Mutating a minibinder against a YmaF family protein

The target is a YmaF family protein from Eubacteriales, possibly a single domain of it.

Target sequence: MDNPQHRQTHVHEILGSVQIAELQDPHSHRFATISGDAIPYGTDHYHEVLFKTDFFREHYHEFHGNTTTSIPVGNTHVHYLESVTTVDDGHSHRFKFATLIDDPTSNKS

Starting binder sequence: SMTYDMILPGLTEEEGEMAREILKEIMAADGVYEVTSTIAYIYDENGNLSYVRITFRETPIEELQ

All structures here are computed, and every gain or loss comes from comparing modelled interfaces, with nothing measured in the laboratory.

The starting binder is our first reference, the design that a mutant is built from and must beat to replace. What happens when p.Leu23Lys puts a lysine into its first helix?

Prediction: a large loss. In the reference, Leu23 rests against the target's Tyr80 and Ala98, an aromatic ring and a small nonpolar side chain. The mutant cannot be placed reliably on the target, so we have no new contacts to read. The likely trouble is that lysine brings a charge to a hydrophobic patch, where it would have to shed water with no acidic partner to compensate.

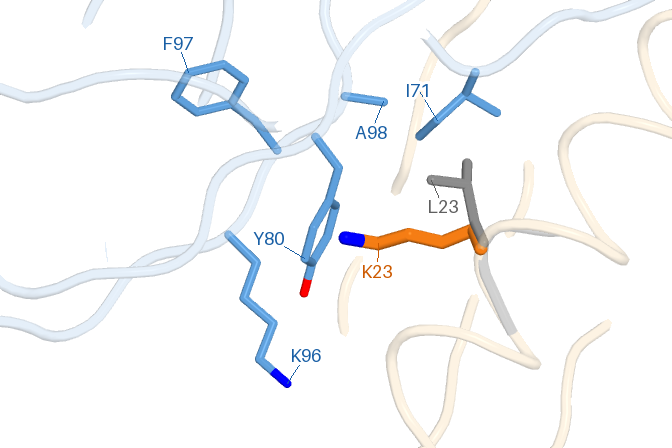
The p.Leu23Lys mutant overlaid on the reference pose near the target's Ile71, Tyr80, Lys96, Phe97 and Ala98, with the old side chain gray, the new one orange and target residues blue. In every panel, a dashed line is a polar contact in that particular model; the description keeps to bonds found in a majority of the models.

What does p.Ile42Val do in the binder's second strand?

Prediction: essentially no change, and the reference stays. Neither isoleucine nor valine makes lasting contact with the target here. Both are beta-branched and well suited to a strand, which probably makes the missing carbon easy to tolerate.

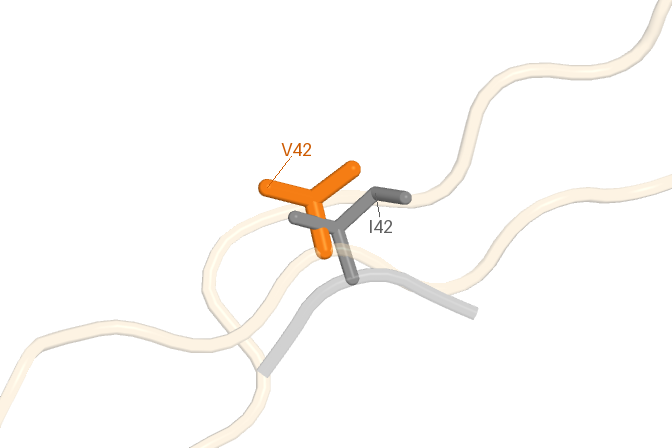
The site of p.Ile42Val, with no target residue near enough to draw.

Suppose we combine p.Tyr4Asp in the first strand with p.Leu23Thr and p.Met27Ile in the first helix. How does that mutant fare?

Prediction: it suffers a large loss. The reference lays Tyr4 against the target's Gln19 and Lys96, Leu23 against Tyr80 and Ala98, and Met27 against Tyr80. For the mutant, the model finds no dependable binding arrangement. Aspartate removes a broad ring, while threonine and isoleucine bring beta-branching, which helices tend to accommodate less well. Any of these could hurt, and we cannot divide the blame.

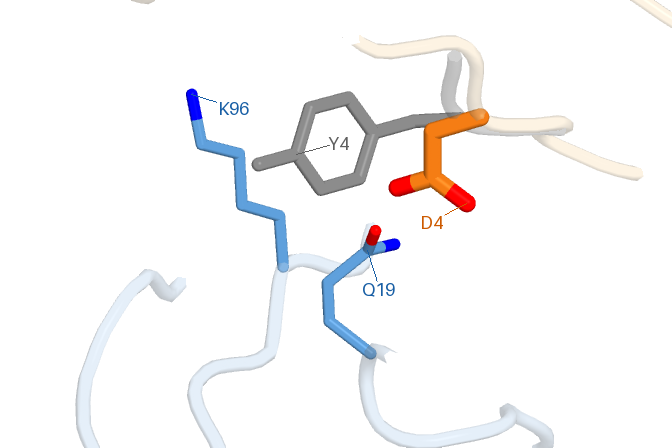
The p.Tyr4Asp site overlaid on the reference pose, beside the target's Gln19 and Lys96.

What about p.Pro9Arg in the loop after the first strand, together with p.Ala29Glu in the first helix and p.Ile42Val in the second strand?

Prediction: a large gain, and this mutant becomes the reference with all three mutations. Pro9 lay against the target's Leu100. Arg9 keeps that contact and adds a salt bridge to the target's Glu13, as suits a long side chain with a charged tip. The binder's Ala19 also comes to rest on the target's Val73. Positions 29 and 42 stay clear of the target, and p.Ile42Val made little difference alone. Arginine is therefore the most plausible source of the gain, although this mutant does not isolate it.

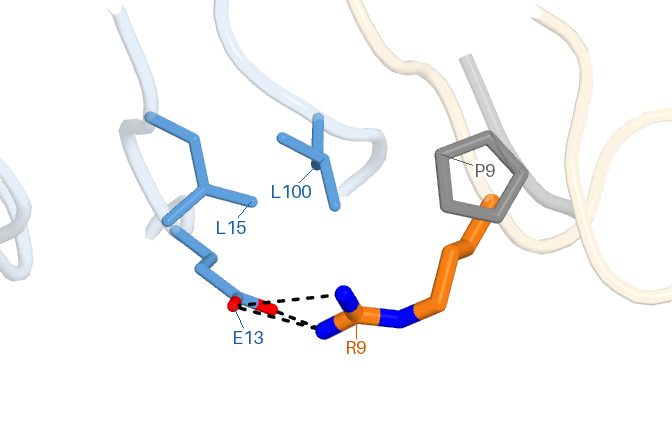
The p.Pro9Arg site with the target's Glu13, Leu15 and Leu100.

The mutation p.Tyr4Phe removes just a hydroxyl group from the binder's first strand. What follows?

Prediction: the result is a large loss. Tyr4 in the reference touches the target's Gln19, Phe95 and Lys96, whereas Phe4 holds on to Lys96 alone. An aromatic ring is evidently not enough. The hydroxyl may supply reach or a polar edge that suits the neighboring glutamine, though no specific hydrogen bond is identified.

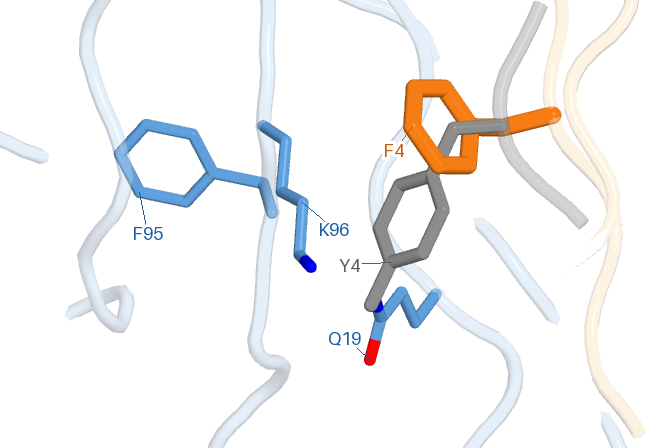
The p.Tyr4Phe site with the target's Gln19, Phe95 and Lys96.

Farther along the same strand, what comes of p.Ile7Tyr?

Prediction: a loss, though a more moderate one. Ile7 only grazes the target's Leu100, and Tyr7 does the same, so the larger ring finds no new surface. The contacts do not explain the decline. Isoleucine may simply support the binder's own strand better.

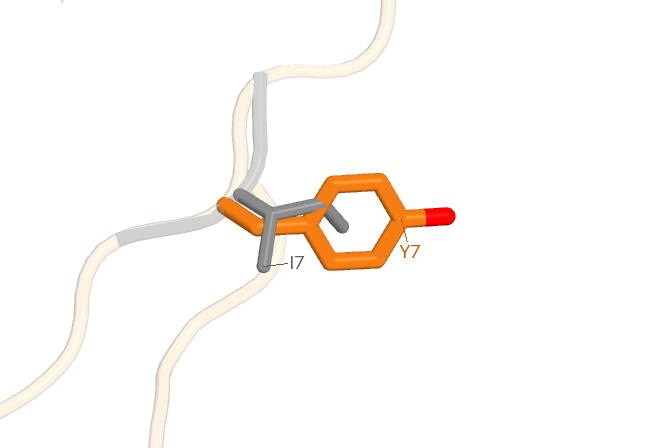
The site of p.Ile7Tyr, where no target residue lies close enough to be shown.

Now take p.Met2Leu in the first strand, p.Met27Ile in the first helix and p.Glu58Arg in the third strand. What is their joint effect?

Prediction: together they bring a large loss. In the reference, Met2 meets the target's Gln19, Met27 meets Tyr80, and Glu58 forms a salt bridge with Lys96. The mutant's position on the target is uncertain. Charge reversal is a natural suspect, because arginine would face a positive lysine, but replacing two flexible methionines with branched side chains could also spoil the fit.

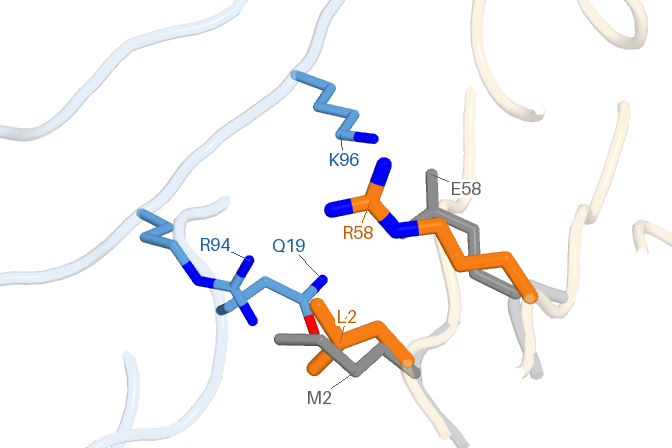
The p.Met2Leu and p.Glu58Arg sites overlaid on the reference pose, with the target's Gln19, Arg94 and Lys96.

At the end of the first strand, how does p.Leu8Phe compare with the reference?

Prediction: a clear gain, so Phe8 is carried forward in the new reference. Leu8 only brushed the target's Ala98, Thr99 and Leu100. Phe8 settles firmly against Val78 and Ala98. Its larger, flat side chain appears to cover a hydrophobic surface that leucine could not quite reach. Compare position 7 next door, where an aromatic ring found nothing more to touch: added bulk seems useful only when it faces a suitable surface.

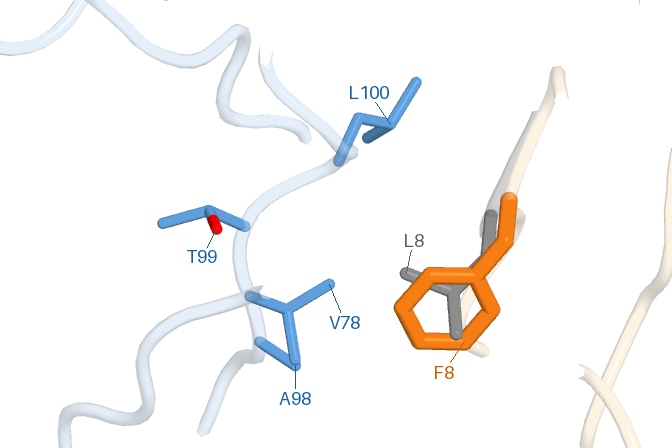
The p.Leu8Phe site with the target's Val78, Ala98, Thr99 and Leu100.

What should we expect from p.Leu11Ile in the loop before the first helix, p.Glu15Asp in that helix and p.Leu49Asn in a later loop?

Prediction: this combination gives a large loss. Ile11 keeps the contact that leucine made with the target's Ile101, and position 49 has no stable partner on the target in either form. The visible change is at position 15. Glu15 lies against the target's Val73 and Gly74 and hydrogen-bonds to the backbone of Asn75, while Asp15 retains only Val73. Aspartate has the same charge but is a carbon shorter, so it probably lacks the reach. The other two mutations may contribute as well.

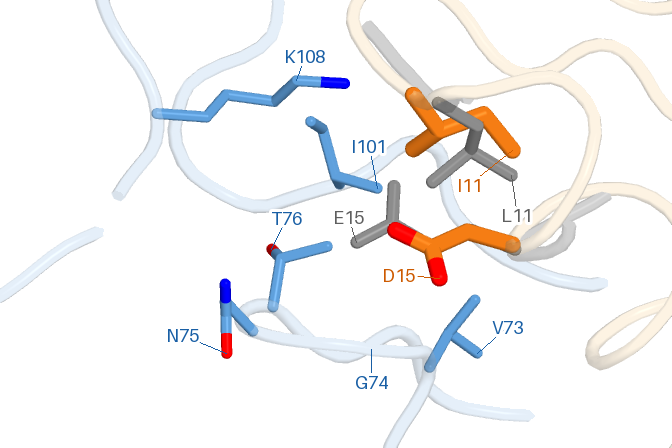
The p.Glu15Asp and p.Leu11Ile sites with the target's Val73, Gly74, Asn75, Thr76, Ile101 and Lys108.

Back in the binder's first strand, what is the effect of p.Tyr4Arg?

Prediction: a large loss. Tyrosine's fit against the target's Gln19 and Lys96 gives way to a complex that cannot be modelled with confidence. Arginine is long and polar, but it lacks the ring and would put a positive charge beside Lys96. Since phenylalanine also fared poorly, the site seems to favor tyrosine's particular pairing of ring and hydroxyl.

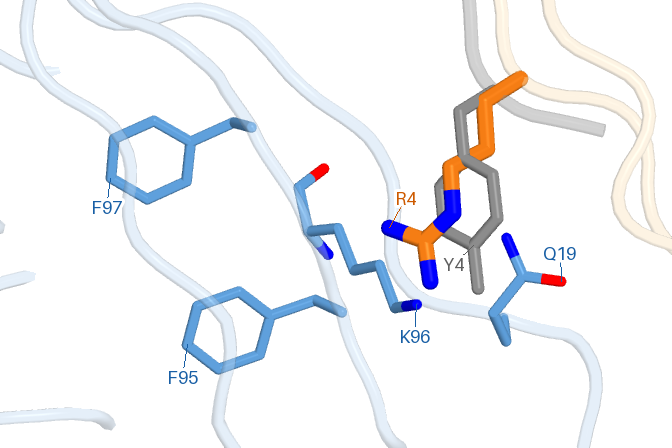
The p.Tyr4Arg mutant overlaid on the reference pose, with the target's Gln19, Phe95, Lys96 and Phe97.

How does the binder respond to p.Leu11Tyr, in the loop leading into its first helix?

Prediction: it shows a large loss. Leu11 nestles against the target's Ile101, a pairing of two aliphatic side chains. With tyrosine, no trustworthy placement emerges. A rigid ring with a polar tip may be too large for this spot, or it may disturb the loop itself.

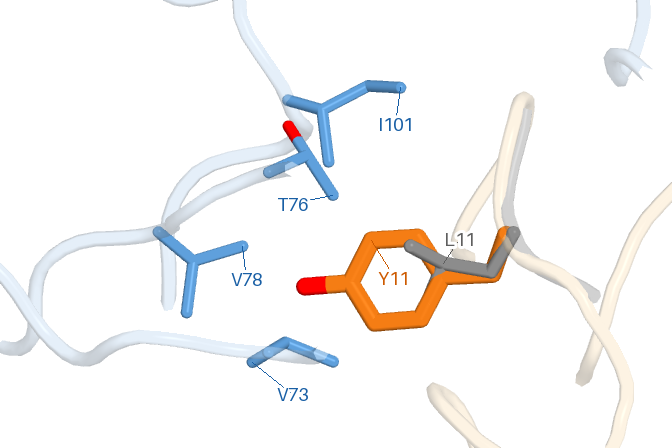
The p.Leu11Tyr mutant overlaid on the reference pose, with the target's Val73, Thr76, Val78 and Ile101.

Consider p.Phe8Leu, which restores the original residue, along with p.Glu34Tyr in the second strand and p.Asn48Glu in a loop. Where does that leave us?

Prediction: with a large loss. The snug fit of Phe8 against the target's Val78 and Ala98 becomes a glancing touch of Leu8 on Val78, Thr99 and Leu100. Positions 34 and 48 remain off the interface. Elsewhere, the binder's Glu58 no longer lies closely against the target's Lys96, and its Glu29 approaches the target's like-charged Glu82. Having seen position 8 changed alone, we can reasonably assign it part of the loss, but not necessarily all.

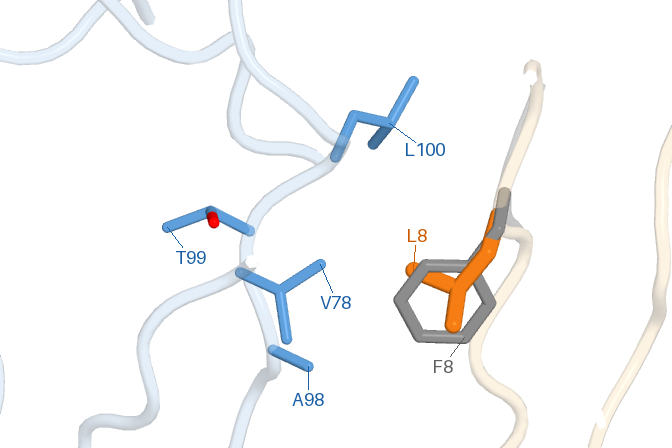
The p.Phe8Leu site with the target's Val78, Ala98, Thr99 and Leu100.

What does p.Leu49Ser do by itself, in one of the binder's later loops?

Prediction: a moderate loss. Neither residue engages the target consistently, so direct contacts offer no explanation. We again see the binder's Glu29 near the target's Glu82, and looser packing between the binder's Glu58 and the target's Lys96. Removing a hydrophobic side chain may subtly alter the binder's shape or seating. It is also a reason not to blame the earlier mutant containing p.Leu49Asn entirely on position 15.

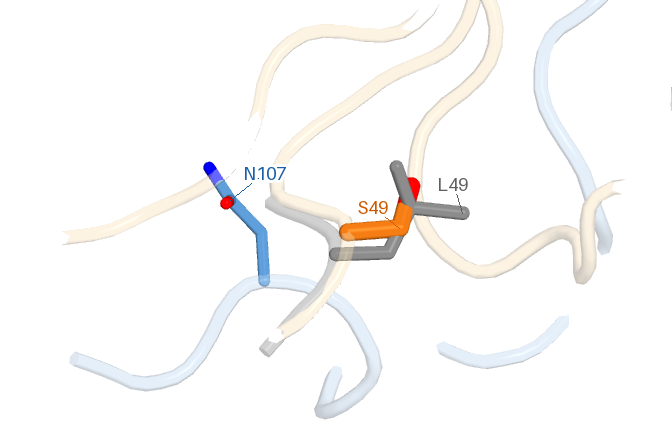
The p.Leu49Ser site with the target's Asn107.

In the third strand, p.Glu58Gln swaps an acid for an amide of similar size. What is the outcome?

Prediction: the swap causes a large loss. Glu58 both lies against the target's Lys96 and forms a salt bridge with it, while Gln58 offers only a hydrogen bond. The binder's Met2 also loses the target's Gln19, and Glu29 again nears the target's Glu82. With shape almost unchanged, the negative charge looks like the important feature, consistent with the earlier mutant carrying arginine here.

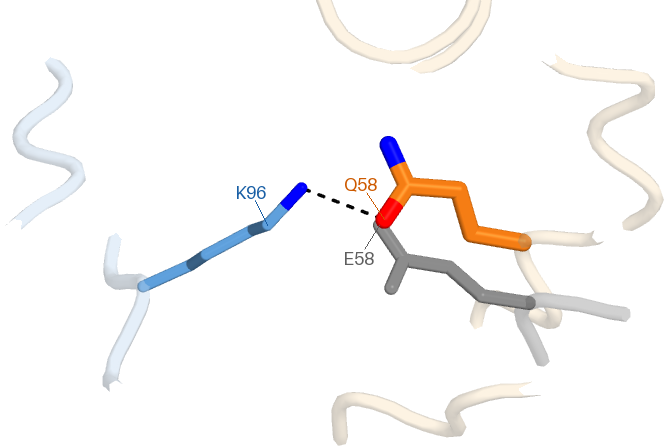
The p.Glu58Gln site with the target's Lys96.

What if p.Tyr4Leu and p.Phe8Arg in the first strand join p.Leu23Asn in the first helix?

Prediction: a large loss. In the reference, Tyr4 covers the target's Gln19 and Lys96, Phe8 covers Val78 and Ala98, and Leu23 covers Tyr80 and Ala98. The mutant yields no credible docked structure. It discards the tyrosine and puts charged or polar groups on both residues flanking Ala98, so several causes are plausible and none can be singled out.

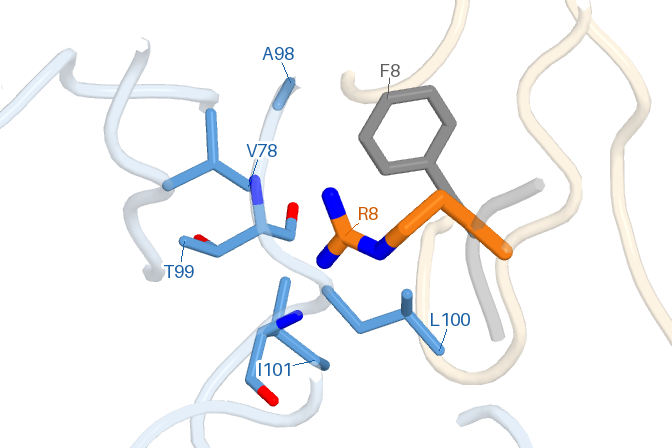
The p.Phe8Arg site overlaid on the reference pose, with the target's Val78, Ala98, Thr99, Leu100 and Ile101.

What happens when p.Leu11Ala shortens the side chain in the loop before the first helix?

Prediction: a large loss follows. Alanine scarcely reaches the target's Ile101, which leucine contacted fully. The binder's Glu15 also slips off the target's Gly74, Glu58 loosens against Lys96, and Glu29 nears Glu82. Leu11 may thus help seat the neighboring helix. Taken with the tyrosine result, this suggests a site suited to a medium-sized aliphatic residue.

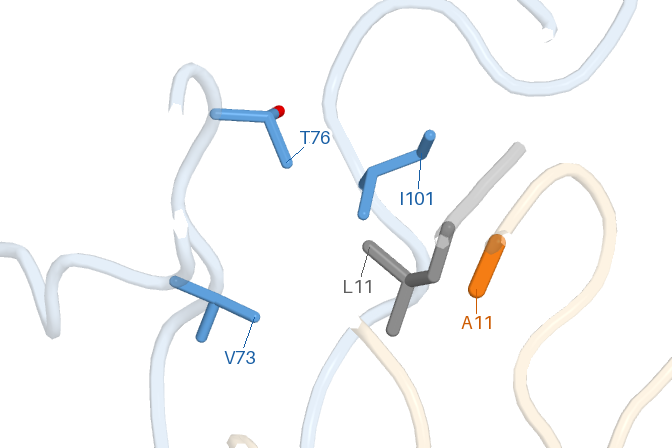
The p.Leu11Ala site with the target's Val73, Thr76 and Ile101.

In the same loop, what does p.Arg9Gln do?

Prediction: it produces a large loss. Arg9 forms a salt bridge with the target's Glu13. The shorter, neutral Gln9 loses that bridge and only skims Leu100 and Ile101. This single mutation supports the idea that arginine drove the earlier gain, since merely having a polar residue in place of proline does not appear sufficient.

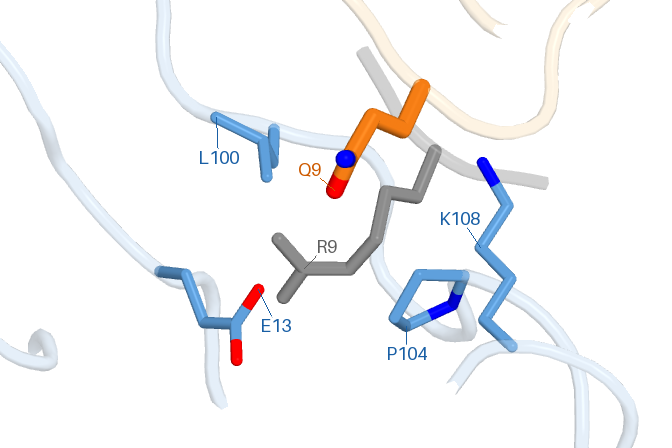
The p.Arg9Gln site with the target's Glu13, Leu100, Pro104 and Lys108.

The best design overall is the reference established by p.Leu8Phe, which also carries p.Pro9Arg, p.Ala29Glu and p.Ile42Val. It shows a large predicted gain over the starting binder, and its interface is modelled with confidence.

Final binder sequence: SMTYDMIFRGLTEEEGEMAREILKEIMAEDGVYEVTSTIAYVYDENGNLSYVRITFRETPIEELQ

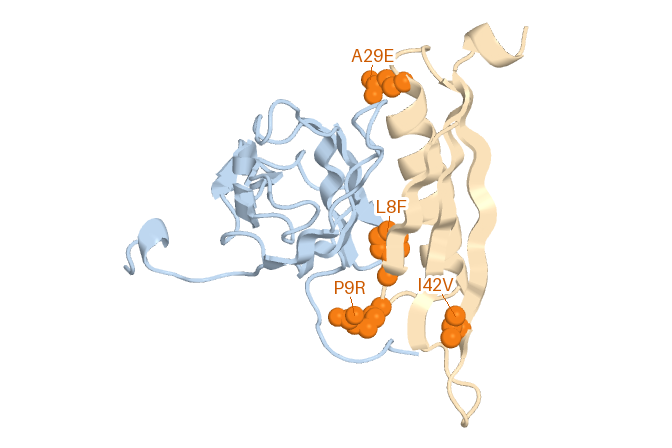
The whole final complex, with the target pale blue, the binder pale orange and side chains that differ from the start as orange spheres.

So what does this target want from a binder? The predictions favor hydrophobic coverage of its strands: phenylalanine at binder position 8 against Val78 and Ala98, leucine at 23 against Tyr80 and Ala98, and leucine at 11 against the loop residue Ile101. The binder's Met6, Met18, Ala19, Ile22, Ile26 and Met27 extend that surface over the target's Ile71, Val73, Tyr80 and Phe97, though none was mutated alone.

Around this patch, the predictions favor matched polar partners: the binder's Arg9 for the target's Glu13, Glu58 for Lys96, and Tyr4 against Gln19 and Lys96. The binder's Met2 and the backbone of Thr3 also engage Gln19. Glutamate at 15 appears to have the length needed for the backbone of the target's Asn75.

The changes to avoid, on these predictions, are putting charge into the hydrophobic patch, neutralizing either salt bridge, taking the hydroxyl from Tyr4 and making position 11 much larger or smaller. Even the binder's Ile7 and Leu49, which have little or no contact with the target, are best left as they are.